# Fitting a minibinder to muconolactone Delta-isomerase

This site on muconolactone Delta-isomerase poses a problem of mixed chemistry. A helix displays a proline and a phenylalanine, which suit nonpolar partners, close to lysines, whose charges need water or acidic partners. A binder has to cover the first kind of surface while accommodating the second.

Target sequence: MLFHVKMIVKLPVDMDPGKAFKLKADEKELAQGLMREGKWRRLWRIAGQYANYSVFDVASVQELHDTLMQLPLFPYMEIEVNPLCRHPSSIREDDSWSNLKKAGVRRPINPRHHNYKTRPEP

Starting minibinder, 88 residues: SKRGFKFDFSNMFDEETARKLEDWLWEVLDEVLEEYEDVDSELELVYLIYERIKEKAKKDPEKAEVLKKISAQKFLMIMDQVEEYLEQ

A model of the two together, with the target as the first chain:
Amino acid sequence: MLFHVKMIVKLPVDMDPGKAFKLKADEKELAQGLMREGKWRRLWRIAGQYANYSVFDVASVQELHDTLMQLPLFPYMEIEVNPLCRHPSSIREDDSWSNLKKAGVRRPINPRHHNYKTRPEP
Amino acid sequence: SKRGFKFDFSNMFDEETARKLEDWLWEVLDEVLEEYEDVDSELELVYLIYERIKEKAKKDPEKAEVLKKISAQKFLMIMDQVEEYLEQ
């Protein structure tokens, strides 16, 4: 299932900057692990803010919730969640959520031994 | 050091404070990176940078005034630009 997530970070004014950096560093490591697993599919800085737009690809709303709660910065976040489905006008393969076949397979199936040079990639 | 990289703190502070912070941050970076050439850990380097900022603020009232304006969130935004520089 795909979820668009907006995360706005609001740290206490009097928080120790060293502690804040440790939380950020731990979150970066967790986020990159989730990206390698294909669960955190997109991450963009909202320009001029300590905030992001993200796309998650997880099995359920419960998995999304549990994942967000594990983020070291979660206690300091304002979070907006919008579930997504594929738009019928989309022509991009990566506008769809993964399934077990795609999660265990290298690439989207091509018509036999299709060359990657001729396939559009995001 | 000047490698064409530019810090931009104008959206976090007034113009004078942003300029002073930029000058001060280059001083700190030059010192830390020269003293700790063997350190490959970005987390450790950033801790060393933070400790040097505190050390210099103890010795310089103008730097102490700049440091007081740096909240935890502003510090993360500053260090995001430092990380971008270090990855050059």

Every structure and binding outcome here is computed rather than measured. Each round makes one edit to the baseline, meaning the best design so far. The binder meets the target with its helices 2 and 4, and both chains happen to have a Y50.

## Helix 2 along the target helix

Round 1. What happens to binding in the L43F variant?

Prediction: It likely stays put. Binder L43 rests against target F21, and phenylalanine also reaches target K22 and A25. The wider coverage brings no clear benefit, so leucine stays.

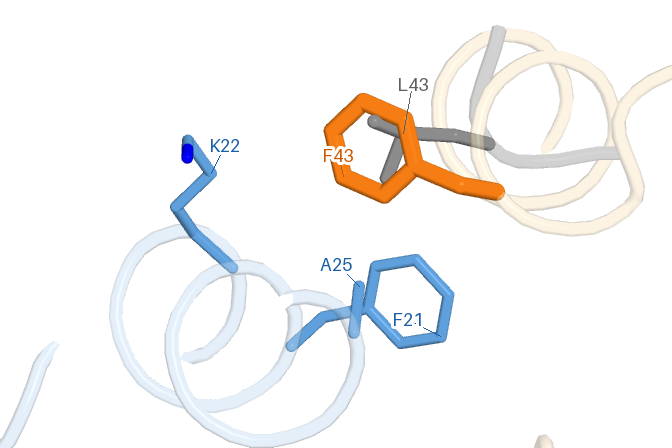
L43F beside target F21, K22 and A25, with the old side chain gray, the new one orange and target residues blue. The close-ups each come from a single predicted structure, whose polar contacts are dashed; the text goes by what most predictions agree on, which may be fewer bonds.

Round 2. Where does Y47N stand relative to the baseline?

Prediction: Far ahead, and it becomes the baseline. Binder Y47 hydrogen-bonds to the backbone of target G18, whereas asparagine makes no lasting contact. Losing a bond does not explain a gain, but the large tyrosine may cost more to accommodate than its bond repays.

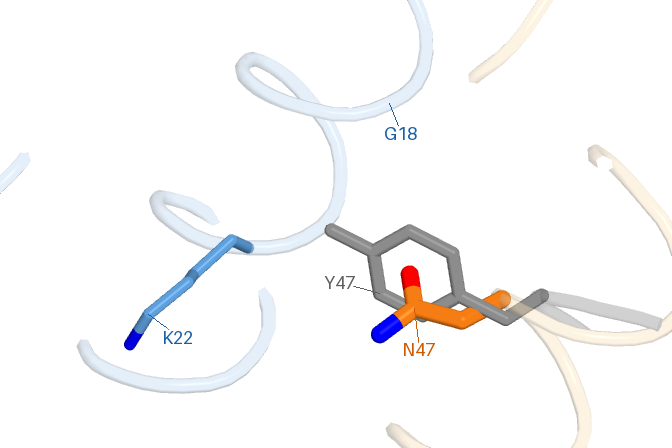
Y47N with target G18 and K22.

## Helix 4 and the neighboring helix 2 positions

Round 3. Does L76W retain less affinity than the baseline?

Prediction: Yes, far less. Binder L76, on helix 4, nestles among target L11, A20, F21, K24 and Y50. Tryptophan adds a hydrogen bond to the backbone of target P12 but gives up F21 and K24. The binder shifts, and its E42 loses a salt bridge to target K28. The ring is probably too large for this space.

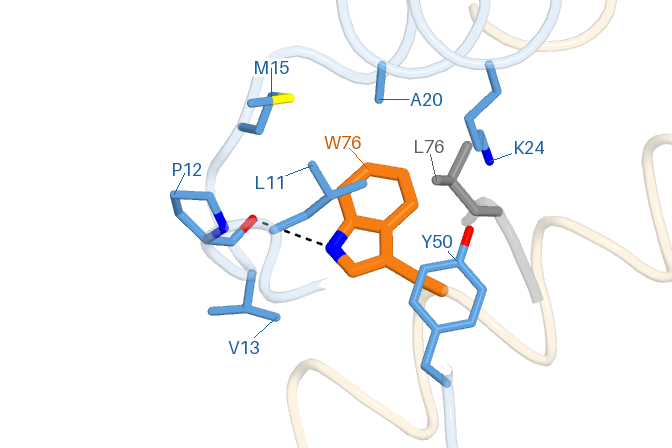
L76W among target L11, P12, A20, K24 and Y50.

Round 4. What is the binding consequence of N47D?

Prediction: Essentially unaltered binding. Neither asparagine nor aspartate holds a steady contact with the target, which may be why the added charge matters little. N47 remains.

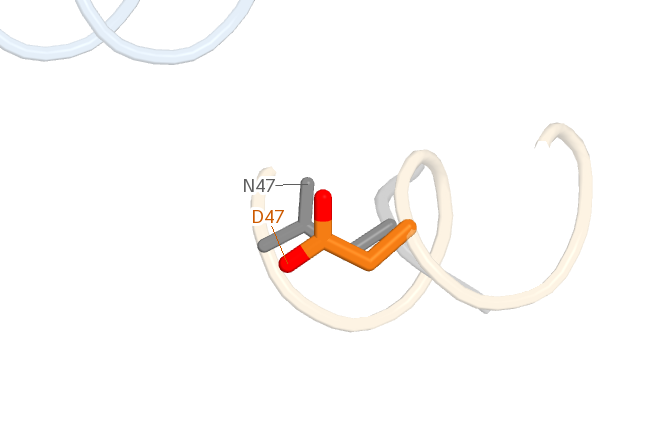
N47D, with no target residue near enough to be drawn.

Round 5. What happens to binding with L43E?

Prediction: It likely goes down. In the current baseline, binder L43 lies against target F21, K22 and A25. Glutamate keeps A25 and forms a salt bridge with K22, but it leaves F21 and comes near the negative charge of target D26. Lost nonpolar packing and repulsion plausibly outweigh the new ion pair.

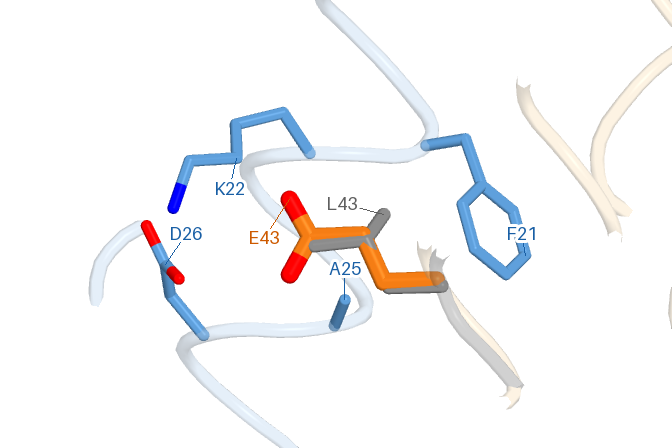
L43E with target F21, K22, A25 and D26, the old binder laid onto the new pose.

Round 6. Where does L76M stand against the baseline?

Prediction: Far behind. Leucine fits between the target helix and target L11 and Y50, but the methionine variant cannot be placed reliably, so its contacts offer no explanation. Together with the tryptophan result, this suggests that shape matters here as well as hydrophobicity.

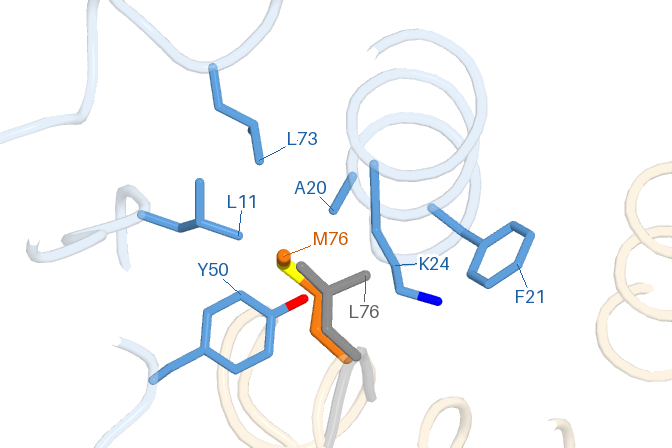
L76M laid onto the earlier design's pose, with target L11, A20, F21, K24 and Y50.

Round 7. Does A72V retain less affinity than the baseline?

Prediction: Yes, it retains less. Binder A72, on helix 4, sits against M15 in a target loop. Valine only grazes that residue and target L11, P12, V13 and A20. The binder moves, and its E87 replaces E42 as the partner of target K28. A branched side chain may keep the helix from settling against the loop.

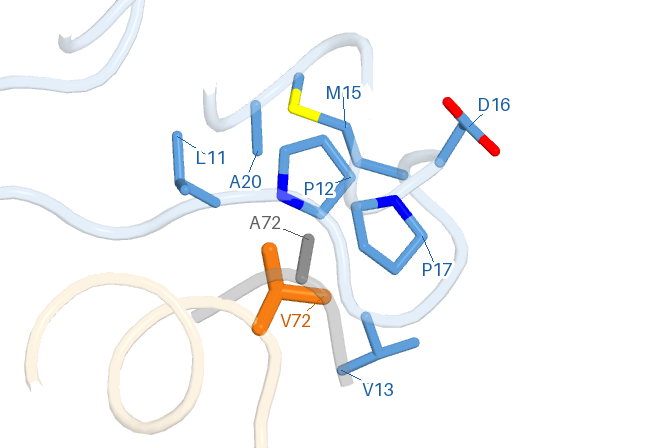
A72V near target L11, P12, V13, M15 and A20.

## Around target F21 and the two Y50 residues

Round 8. What does V46Q mean for binding?

Prediction: Enhanced binding, and the edit joins Y47N in the baseline. At this helix 2 position, valine and glutamine both contact target F21. The differences lie elsewhere: binder Y50 trades target G18 for F21, and binder A72 gains target P17, while binder L76 loses target L11 and binder E83 loses its salt bridge to target K24. The benefit may come from this repacking.

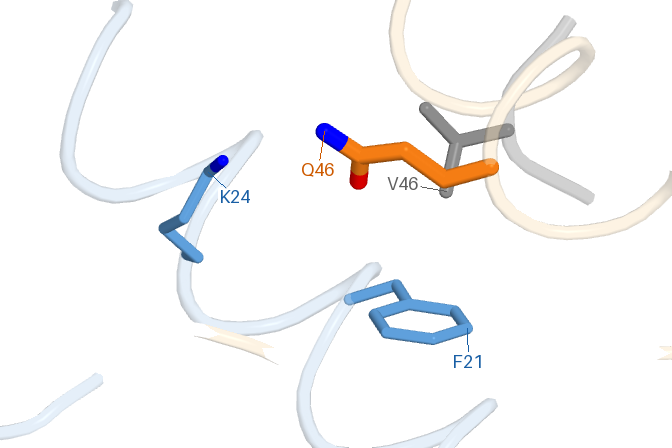
V46Q with target F21 and K24.

Round 9. What happens to binding in the Y50K variant?

Prediction: It likely drops sharply. Binder Y50, on helix 2, covers target P17 and F21, whose rings are natural partners for an aromatic face. With lysine, no dependable bound arrangement emerges. A flexible cation is presumably a poor substitute for that face.

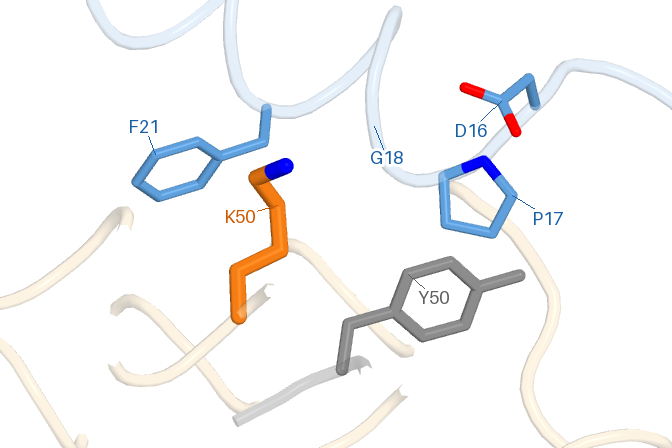
Y50K with target D16, P17, G18 and F21.

Round 10. Where does M77Q stand relative to the baseline?

Prediction: Far behind. Binder M77, on helix 4, leans on target Y50. Glutamine does too, but binder Q73 loses its contact with that ring, and contacts gained elsewhere do not make up the difference. Methionine's polarizable sulfur and nonpolar chain probably suit the ring better than an amide, which is costly to take out of water.

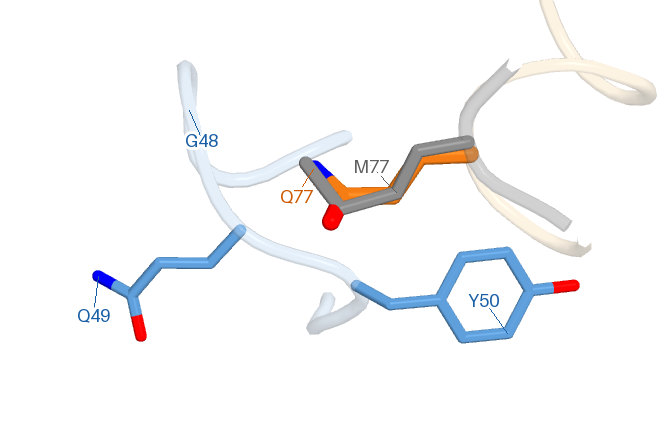
M77Q with target G48, Q49 and Y50.

Round 11. Does Q46N retain less affinity than the baseline?

Prediction: No, about the same. The shorter amide still reaches target F21, so exact length seems unimportant. The two amides may share an advantage over valine through polarity or the absence of a branch next to the backbone. Q46 stays.

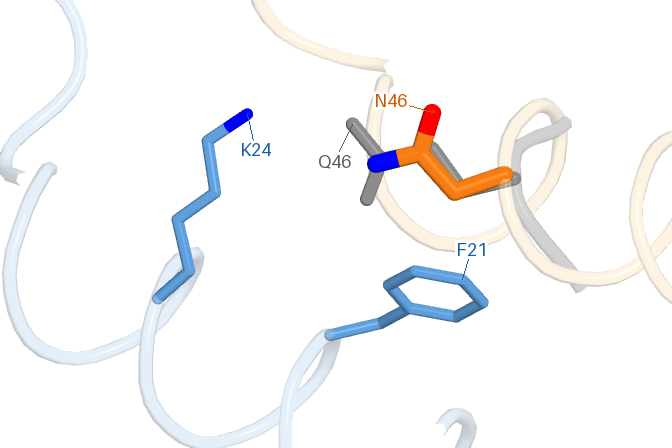
Q46N with target F21 and K24.

Round 12. What is the binding consequence of N47H?

Prediction: Little or no change. Binder N47 now brushes target G18 and F21, and histidine packs against both. Closer contact at this position again earns no advantage, and asparagine is kept.

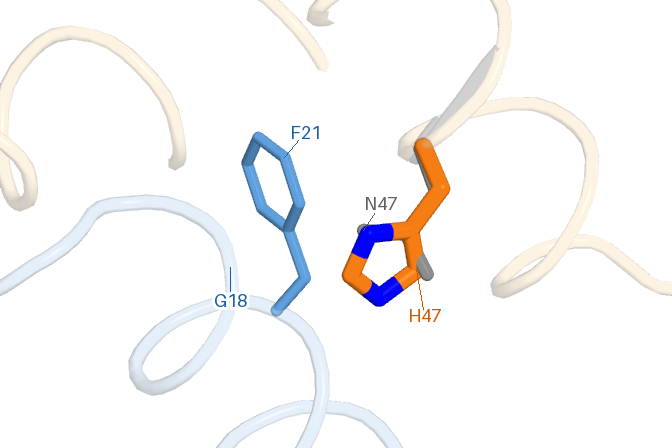
N47H with target G18 and F21, the old binder laid onto the new pose.

Round 13. What happens to binding with Y50R?

Prediction: It likely falls a long way. Arginine contacts target G18 and F21 but gives up the tyrosine's hold on P17. The binder shifts, and its A72 also leaves P17. As with lysine, a long cation appears unable to replace the ring.

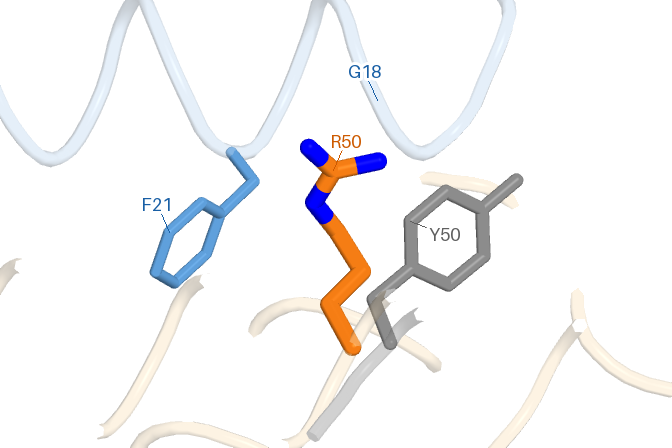
Y50R with target G18 and F21, the old binder laid onto the new pose.

Round 14. Where does Y50W stand against the baseline?

Prediction: Far behind. Tryptophan touches target P17 and F21 just as tyrosine does, so the contacts do not explain the loss. Aromatic character alone seems insufficient, and tyrosine's size or hydroxyl may matter.

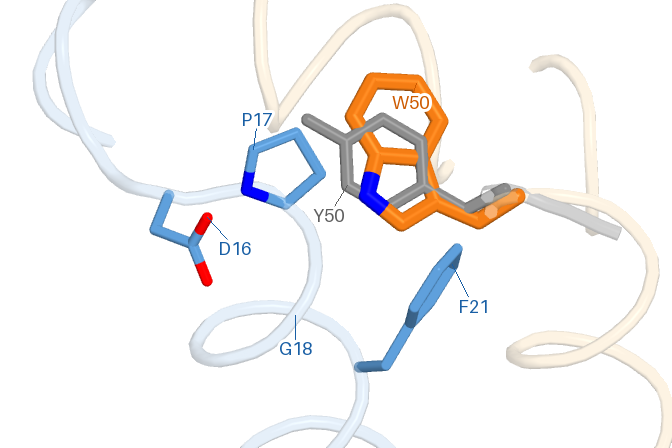
Y50W with target D16, P17, G18 and F21.

## From target P17 to the lysines

Round 15. Does F75W retain less affinity than the baseline?

Prediction: No, it holds roughly the same. Binder F75, on helix 4, also meets target P17 and F21, and tryptophan preserves both contacts. This position apparently has more room than binder position 50, despite having the same partners. Phenylalanine stays.

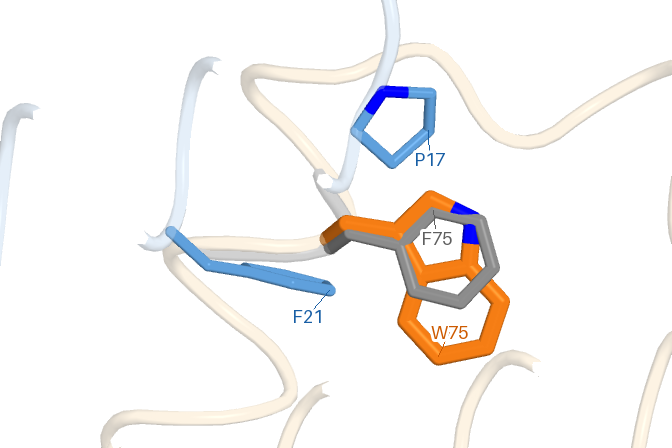
F75W with target P17 and F21.

Round 16. What does E42W mean for binding?

Prediction: Essentially unaltered binding, so E42 remains. The glutamate forms salt bridges with target K24 and K28, while tryptophan finds no steady partner. Binder E83 picks up K28, which may offset the loss.

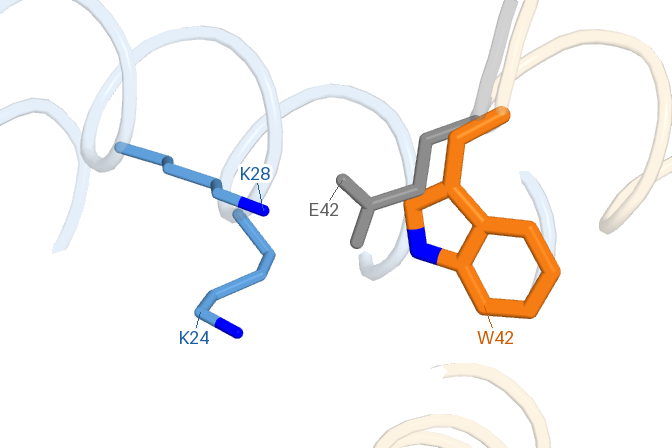
E42W with target K24 and K28.

## What the interface favors

The best design overall is V46Q/Y47N. It is predicted to bind far better than the start, with a confidently modelled interface.

Final sequence: SKRGFKFDFSNMFDEETARKLEDWLWEVLDEVLEEYEDVDSELELQNLIYERIKEKAKKDPEKAEVLKKISAQKFLMIMDQVEEYLEQ

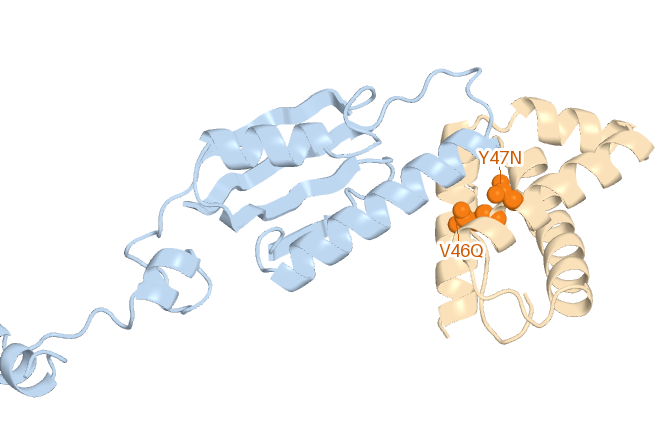
The final complex, with the target pale blue, the binder pale orange and the V46Q/Y47N side chains as orange spheres.

The predictions favor a closely fitted core: binder Y50 over target P17 and F21, binder L76 among target A20, F21, K24 and Y50, and binder M77 against target Y50. Every replacement tried at these positions carries a large predicted cost. Around them, the preference is for a small alanine at binder position 72, leucine or phenylalanine at 43, an amide at 46, and asparagine, aspartate or histidine over tyrosine at 47. Phenylalanine and tryptophan serve about equally at 75.

In the model, binder Q73 hydrogen-bonds to the backbone of target V9 and L11, binder M79 touches target F21, and binder D80 pairs with target K24 and R45, though no edit tests their importance. The salt bridges of binder E42 appear dispensable.

The predictions argue against extra bulk at binder positions 50, 72 and 76, a positive charge at 50, glutamate at 43 and glutamine at 77. Overall, they favor side chains that fit the nonpolar patch over those that simply add a hydrogen bond or salt bridge.